# A minibinder for diacylglycerol kinase from Bacillales

Target sequence: MKPVILFIAASLDGYIADEKGNIDWLTKAEGKGDNGYDEMYRRVDTVIMGRKTYEHVLLLMEFFPYSGKDCYVFSTSRTGSDRHVSFVQGDVAEWIQNKQQESGSGIWIVGGTDIIAPLLEAEMIDEYIITFTPDLLGHGTPLFKPRAGQPKRLYLHEVKALGELAQLHYKRSDGLERH

Starting binder: MSEEKKKALIKLTKEIQRELRKRGYKVFSTDQPEETVKEIIRASKYSKYLTEDEIRFLARAFRNPGLFHIWMQALLN

Modelled complex:
Amino acid sequence: MKPVILFIAASLDGYIADEKGNIDWLTKAEGKGDNGYDEMYRRVDTVIMGRKTYEHVLLLMEFFPYSGKDCYVFSTSRTGSDRHVSFVQGDVAEWIQNKQQESGSGIWIVGGTDIIAPLLEAEMIDEYIITFTPDLLGHGTPLFKPRAGQPKRLYLHEVKALGELAQLHYKRSDGLERH
Amino acid sequence: MSEEKKKALIKLTKEIQRELRKRGYKVFSTDQPEETVKEIIRASKYSKYLTEDEIRFLARAFRNPGLFHIWMQALLN
């Protein structure tokens, strides 16, 4: 079964963006090498993102960065495919549950919150690789929104110090029955 | 950040990628010189939107795809 991987960065207090677009907090973040990106990227054959995230990737990247992977964009308005991605409608958790049954390597959830939030609620994220910057923002777009229900337990796999950044790798299962 | 600065940073990010390619570098290779990216930024008409600390960070991000990904998320939300 393909692992579903969240690989993302946040402030220490759990924000993935400043609502005002302030990047001052990033100027002091110093990582190490590529902060584990290549290692994660080699573990996936599938890349998933929301429509807004796809538009942002196209806006910033001169060249599509994920052309070596099977790429899917969740959109309520787009169908078919373009030269980079296939467009998908419907319940993202249900789609990923079916995709996860295919043979191959992992599924990387790029974002945004409209993809992450329903997958978290459905317990469809198998691995959490989160790089924390040394910042307390106090506000912004939360990585994990407040939610009702029972606490969810994860299992620590690895901790890395990456310069001034801390990377935590948690898994949904303790790994005894899966790869 | 102002909308004007955001638009400028987006254009600068693409300009850096094009200039690195012209000079024979892969955009996110750790073997490209950090000073090369700084020179490209300082020669750009968009450099006026950046402090020296921001120039240094952006130059590191082009050697470090993980930092670039963090920057992209912060800039574009």

All structures here are computed, and the effect of each mutation is inferred from a model's scoring of the interface rather than measured.

1. The variant R21K, F57L, W71E is expected to make little difference, so the starting binder remains the template. Binder Lys21 meets target Phe63 as the arginine did. Leu57 keeps target Thr27 but no longer reaches Leu26, which now lies against binder Glu71, where tryptophan made only glancing contact. The binder also shifts in its site, making the individual effects hard to separate.

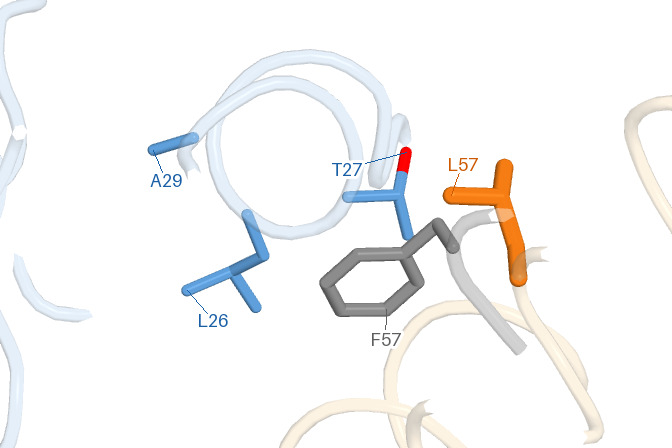
Binder mutation F57L beside target Leu26, Thr27 and Ala29, with the old side chain in gray, the new one in orange and the target's residues in blue. Here and below, any dashes link polar atoms that lie close in one sampled model; some don't hold up in repeat predictions, and the text doesn't count them.

2. With K14T, Q17F and F57W, the predicted effect is neutral and the template stays. Binder Gln17 hydrogen-bonds to the backbone of target Leu60 and Glu62; phenylalanine trades those bonds for nonpolar contact with Leu60, Met61 and Phe63. Binder Thr14 gains a hydrogen bond to the target's Leu59 backbone, while Trp57 loses touch with target Leu26. The gains and losses may cancel.

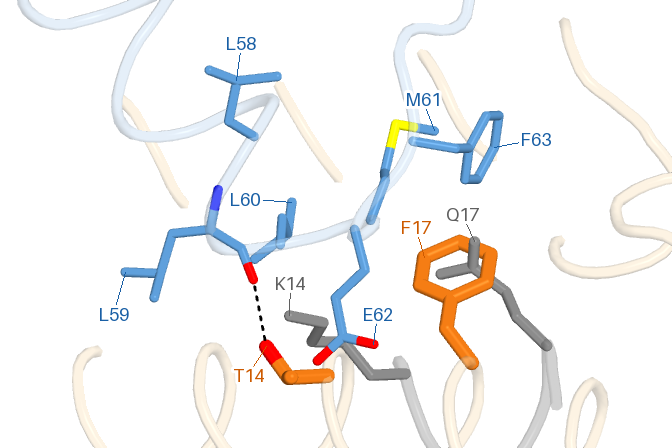
Q17F and K14T along the target segment from Leu58 to Phe63.

3. R60K leaves the score essentially unchanged and is not kept. Binder Arg60 forms a salt bridge with target Glu30 and a hydrogen bond to the backbone of Thr27. Lysine preserves only the salt bridge, suggesting that the backbone bond is dispensable here.

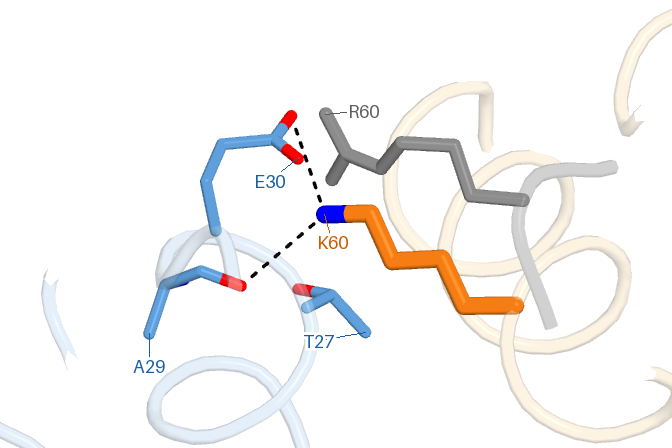
R60K with target Thr27, Ala29 and Glu30.

4. Together, K14Q, F57L and F68L are expected to hurt, and are dropped. Binder Gln14 hydrogen-bonds to the backbone of target Leu59 but gives up the lysine's contacts with Leu60 and Glu62. Leu57 again falls short of target Leu26, while Leu68 still touches target Met61. Shrinking both aromatic side chains may thin the hydrophobic packing, though no one mutation can be blamed.

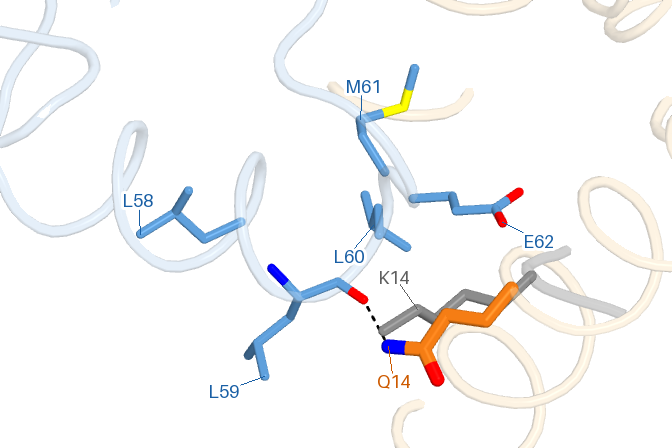
K14Q beside target residues Leu58 to Glu62.

5. The variant T13V, Q17E, F57W is inferior by the score and is set aside. Binder Val13 retains target Leu60, and Trp57 adds a hydrogen bond to the target's Leu26 backbone. Binder Glu17, however, loses the bond to the target's Leu60 backbone and brings a negative charge next to Glu62. Glutamate cannot donate hydrogen bonds as glutamine does, so it is a plausible culprit, though not tested alone.

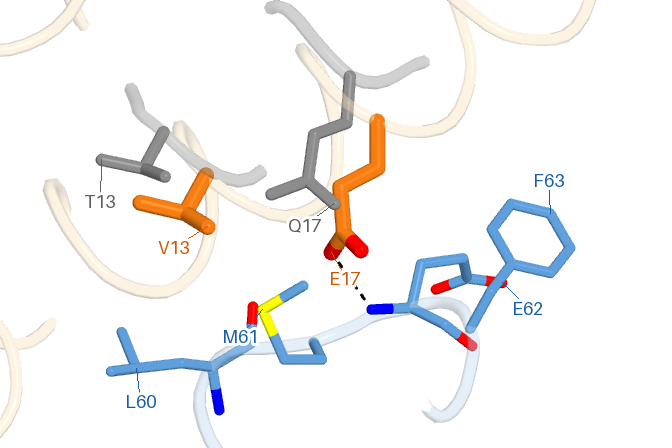
Q17E and T13V with target Leu60, Met61, Glu62 and Phe63.

6. L67K has no appreciable predicted effect, and the template is unchanged. Binder Leu67 only grazes target Ala29 and Asn35, and lysine lies just as loosely near Glu30, Gly31 and Gly33. Its charge finds no salt bridge in this loop.

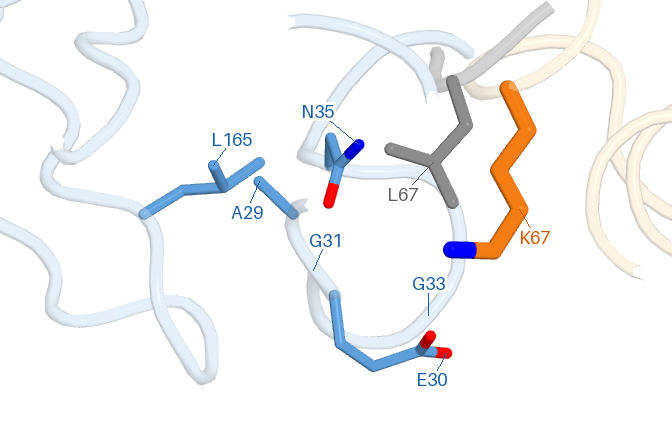
L67K near target Ala29, Glu30, Gly31, Gly33 and Asn35.

7. W71F is expected to help, and this variant becomes the template. Binder Trp71 only brushed target Ile23 and Leu26, whereas phenylalanine settles against Ile23. Elsewhere, binder Met1 gains a hydrogen bond with target Asn22, and binder Arg60 with the backbone of target Ala29. The smaller ring probably fits this hydrophobic spot more easily, letting other parts of the binder draw in.

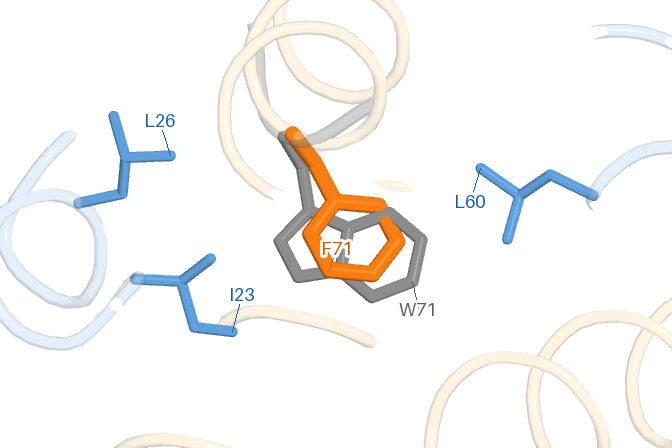
W71F with target Ile23, Leu26 and Leu60.

8. For F57H the predicted effect is negative, so Phe57 stays. In the binder's third helix, phenylalanine covers target Leu26 and Thr27; histidine touches Thr27 and Lys28 instead. The binder's Met1 also loses its hold on target Asn22 and Ile23. A smaller, more polar ring seems a poorer match for this patch.

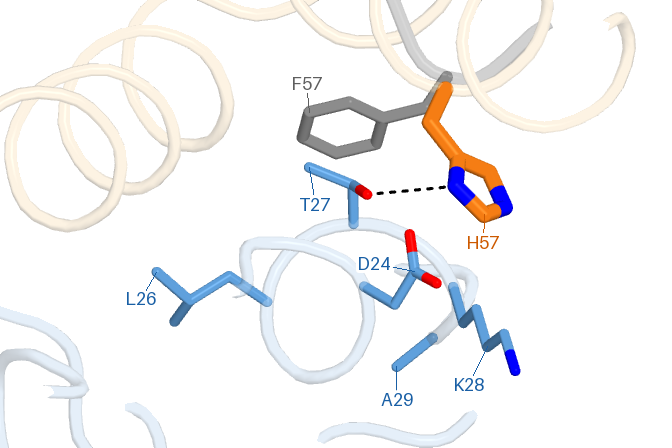
F57H with target Asp24, Leu26, Thr27, Lys28 and Ala29.

9. Q17K is far inferior by the score and is discarded. The model can no longer place the binder reliably, so there are no new contacts to interpret. In the template, binder Gln17 bonds to the backbone of target Leu60 and Glu62 while lying against Met61 and Phe63. Since phenylalanine was tolerated in variant 2, the trouble may be a positive charge in this close-packed spot, beyond any lost hydrogen bonds.

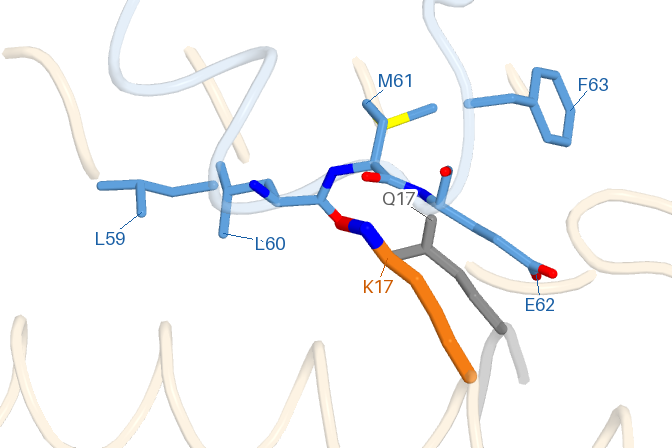
Q17K at the target segment from Leu59 to Phe63.

10. L67K, now on the Phe71 template, is expected to hurt and is not adopted. Binder Lys67 still only skims the target, at Gly33 and Asn35, so its own contacts explain little. Binder Arg56 gains a salt bridge to target Glu30, but Arg60 loses its bonds to the target backbone at Thr27 and Ala29. A mutation that is neutral in one background need not be in another.

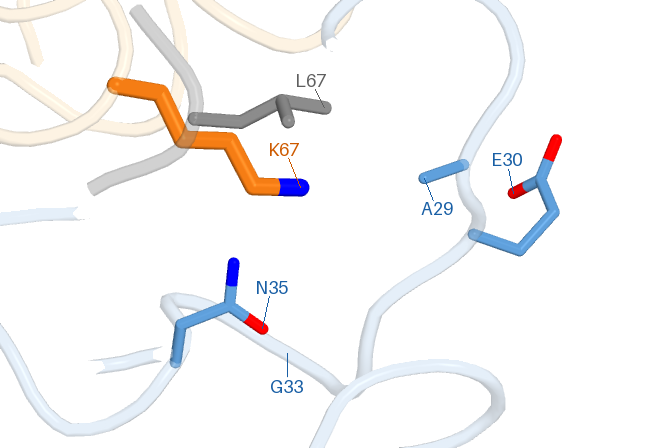
L67K near target Ala29, Glu30, Gly33 and Asn35.

11. The predicted effect of L9K, I10L and L75N is negative, and the template holds. Binder Lys9 has no consistent partner, where leucine had grazed target Ile23, and Leu10 keeps the isoleucine's contacts with target Leu59 and Leu60. Binder Asn75 exchanges packing against target Leu60 for a backbone hydrogen bond with His56. Losing nonpolar surface at positions 9 and 75 may account for the decline.

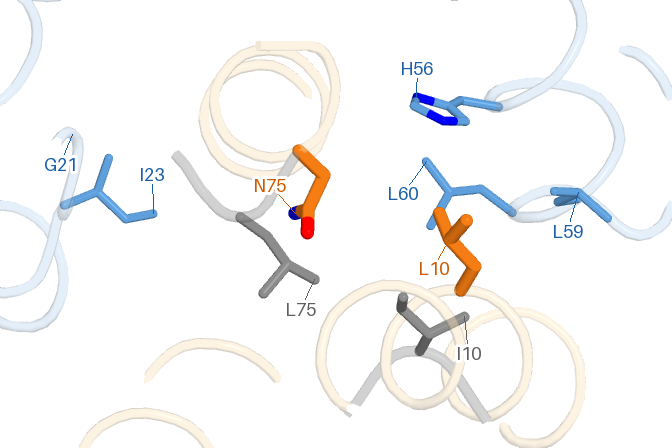
I10L and L75N with target Gly21, Ile23, His56, Leu59 and Leu60.

12. M72Q is superior by the score and joins W71F in the template. Binder Met72 touched target Val57 and Leu60, while glutamine touches only Leu60, so the local contacts do not explain the gain. The new interactions lie elsewhere: binder Asp53 meets target Thr27 and forms a salt bridge with Lys28, and binder Asn64 hydrogen-bonds to target Asn35. The binder may be seating itself a little differently.

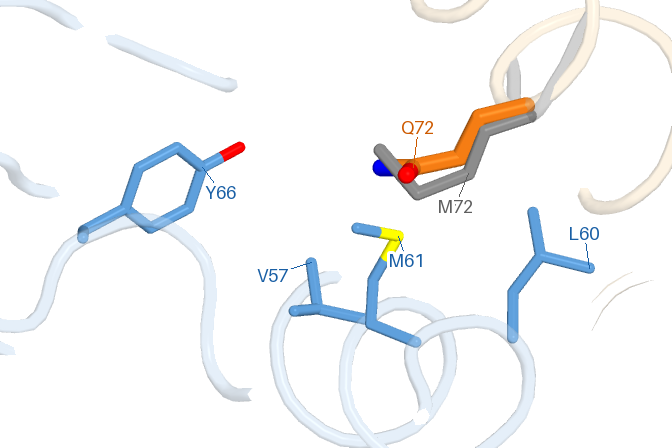
M72Q with target Val57, Leu60, Met61 and Tyr66.

13. The combination T13S, Q32F, L76F is expected to help, and all three mutations are carried forward. Binder Phe76 extends the leucine's contacts with target His56 and Leu60 to Leu59, though the backbone bond with His56 goes. Binder Ser13 adds a hydrogen bond to the target's Leu60 backbone, and position 32 has no regular contact before or after. Fuller coverage of the target's leucines is an attractive explanation, but this variant cannot apportion credit.

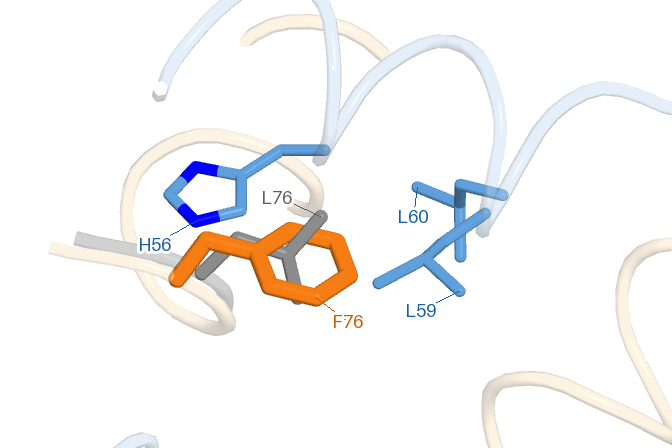
L76F with target His56, Leu59 and Leu60.

14. F57G has a strongly negative predicted effect and is rejected. Without a side chain, binder position 57 leaves target Leu26 and scarcely reaches Thr27, and binder Asp53 loses Thr27 as well. Glycine also tends to destabilize helices. As with histidine, the result suggests that this position needs hydrophobic bulk.

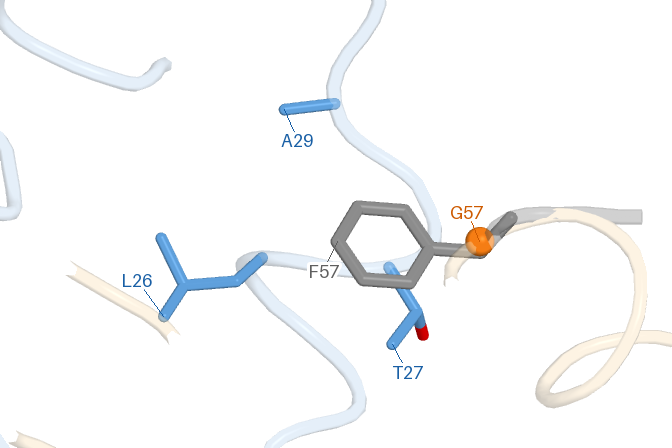
F57G with target Leu26, Thr27 and Ala29.

15. I10W, G66T and Q73L together are expected to hurt badly, and none is kept. Binder Trp10 touches target Leu59, as isoleucine did. Binder Gly66 made a backbone-to-backbone hydrogen bond with target Asp34; threonine still bonds to that backbone but adds bulk against Phe7 and Asn35. Binder Leu73 retains target Ile8 but loses Ala9, including the glutamine's hydrogen bond to its backbone. Crowding or the lost bond could be responsible.

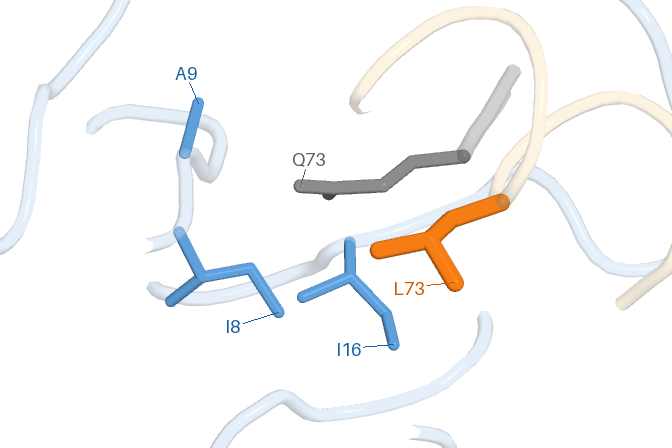
Q73L with target Ile8, Ala9 and Ile16.

16. S13T is level with the template by the score, so Ser13 stays. The restored threonine touches target Leu60 without the serine's backbone hydrogen bond. That bond evidently counts for little, which points to Phe76 as the likelier source of the gain in variant 13, although Phe32 is not excluded.

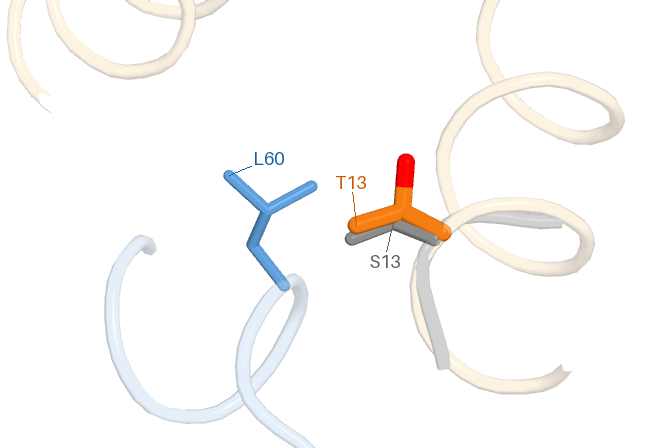
S13T beside target Leu60.

The best design is variant 13, which carries T13S, Q32F, W71F, M72Q and L76F. It is far superior to the starting binder by the score, and its interface is predicted with confidence.

Final binder: MSEEKKKALIKLSKEIQRELRKRGYKVFSTDFPEETVKEIIRASKYSKYLTEDEIRFLARAFRNPGLFHIFQQALFN

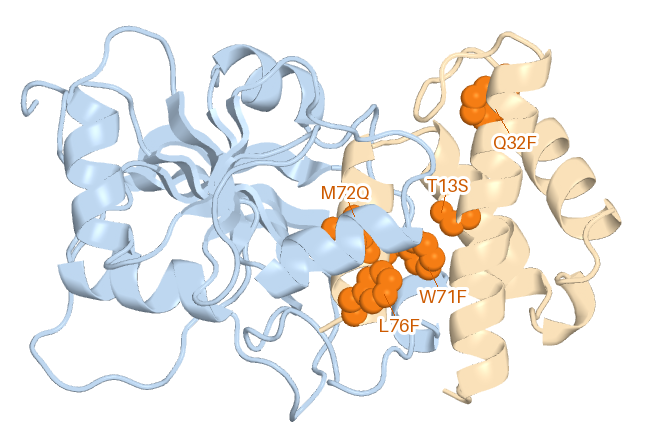
The final complex, with the target in pale blue, the binder in pale orange and the side chains that differ from the start as orange spheres.

The predictions favor a binder that covers two hydrophobic regions of the target, around Ile23 and Leu26 and from Leu59 to Met61. Phenylalanine suits binder position 57, over target Leu26 and Thr27, and position 71, against Ile23 and Leu60. It probably also suits position 76, over His56, Leu59 and Leu60. Binder Ile10, Phe68 and Ile70 complete this nonpolar face, although glutamine is preferred to methionine at 72.

Around that face, the favored design hydrogen-bonds to the target's backbone, with binder Gln17 reaching Leu60 and Glu62, Gly66 reaching Asp34, and Gln73 reaching Ala9. Binder Arg18 and Asp53 add salt bridges to target Glu62 and Lys28, respectively. Serine and threonine serve about equally at binder position 13, as did arginine and lysine at 60 in the starting background.

The clearest things to avoid are lysine at binder position 17 and glycine or histidine at 57, followed by lysine at 67 once Phe71 is present. Glutamate at 17, polar residues at 9 and 75, extra bulk at 10 and 66, and leucine at 73 are also suspect, but were disfavored only in combination with other mutations.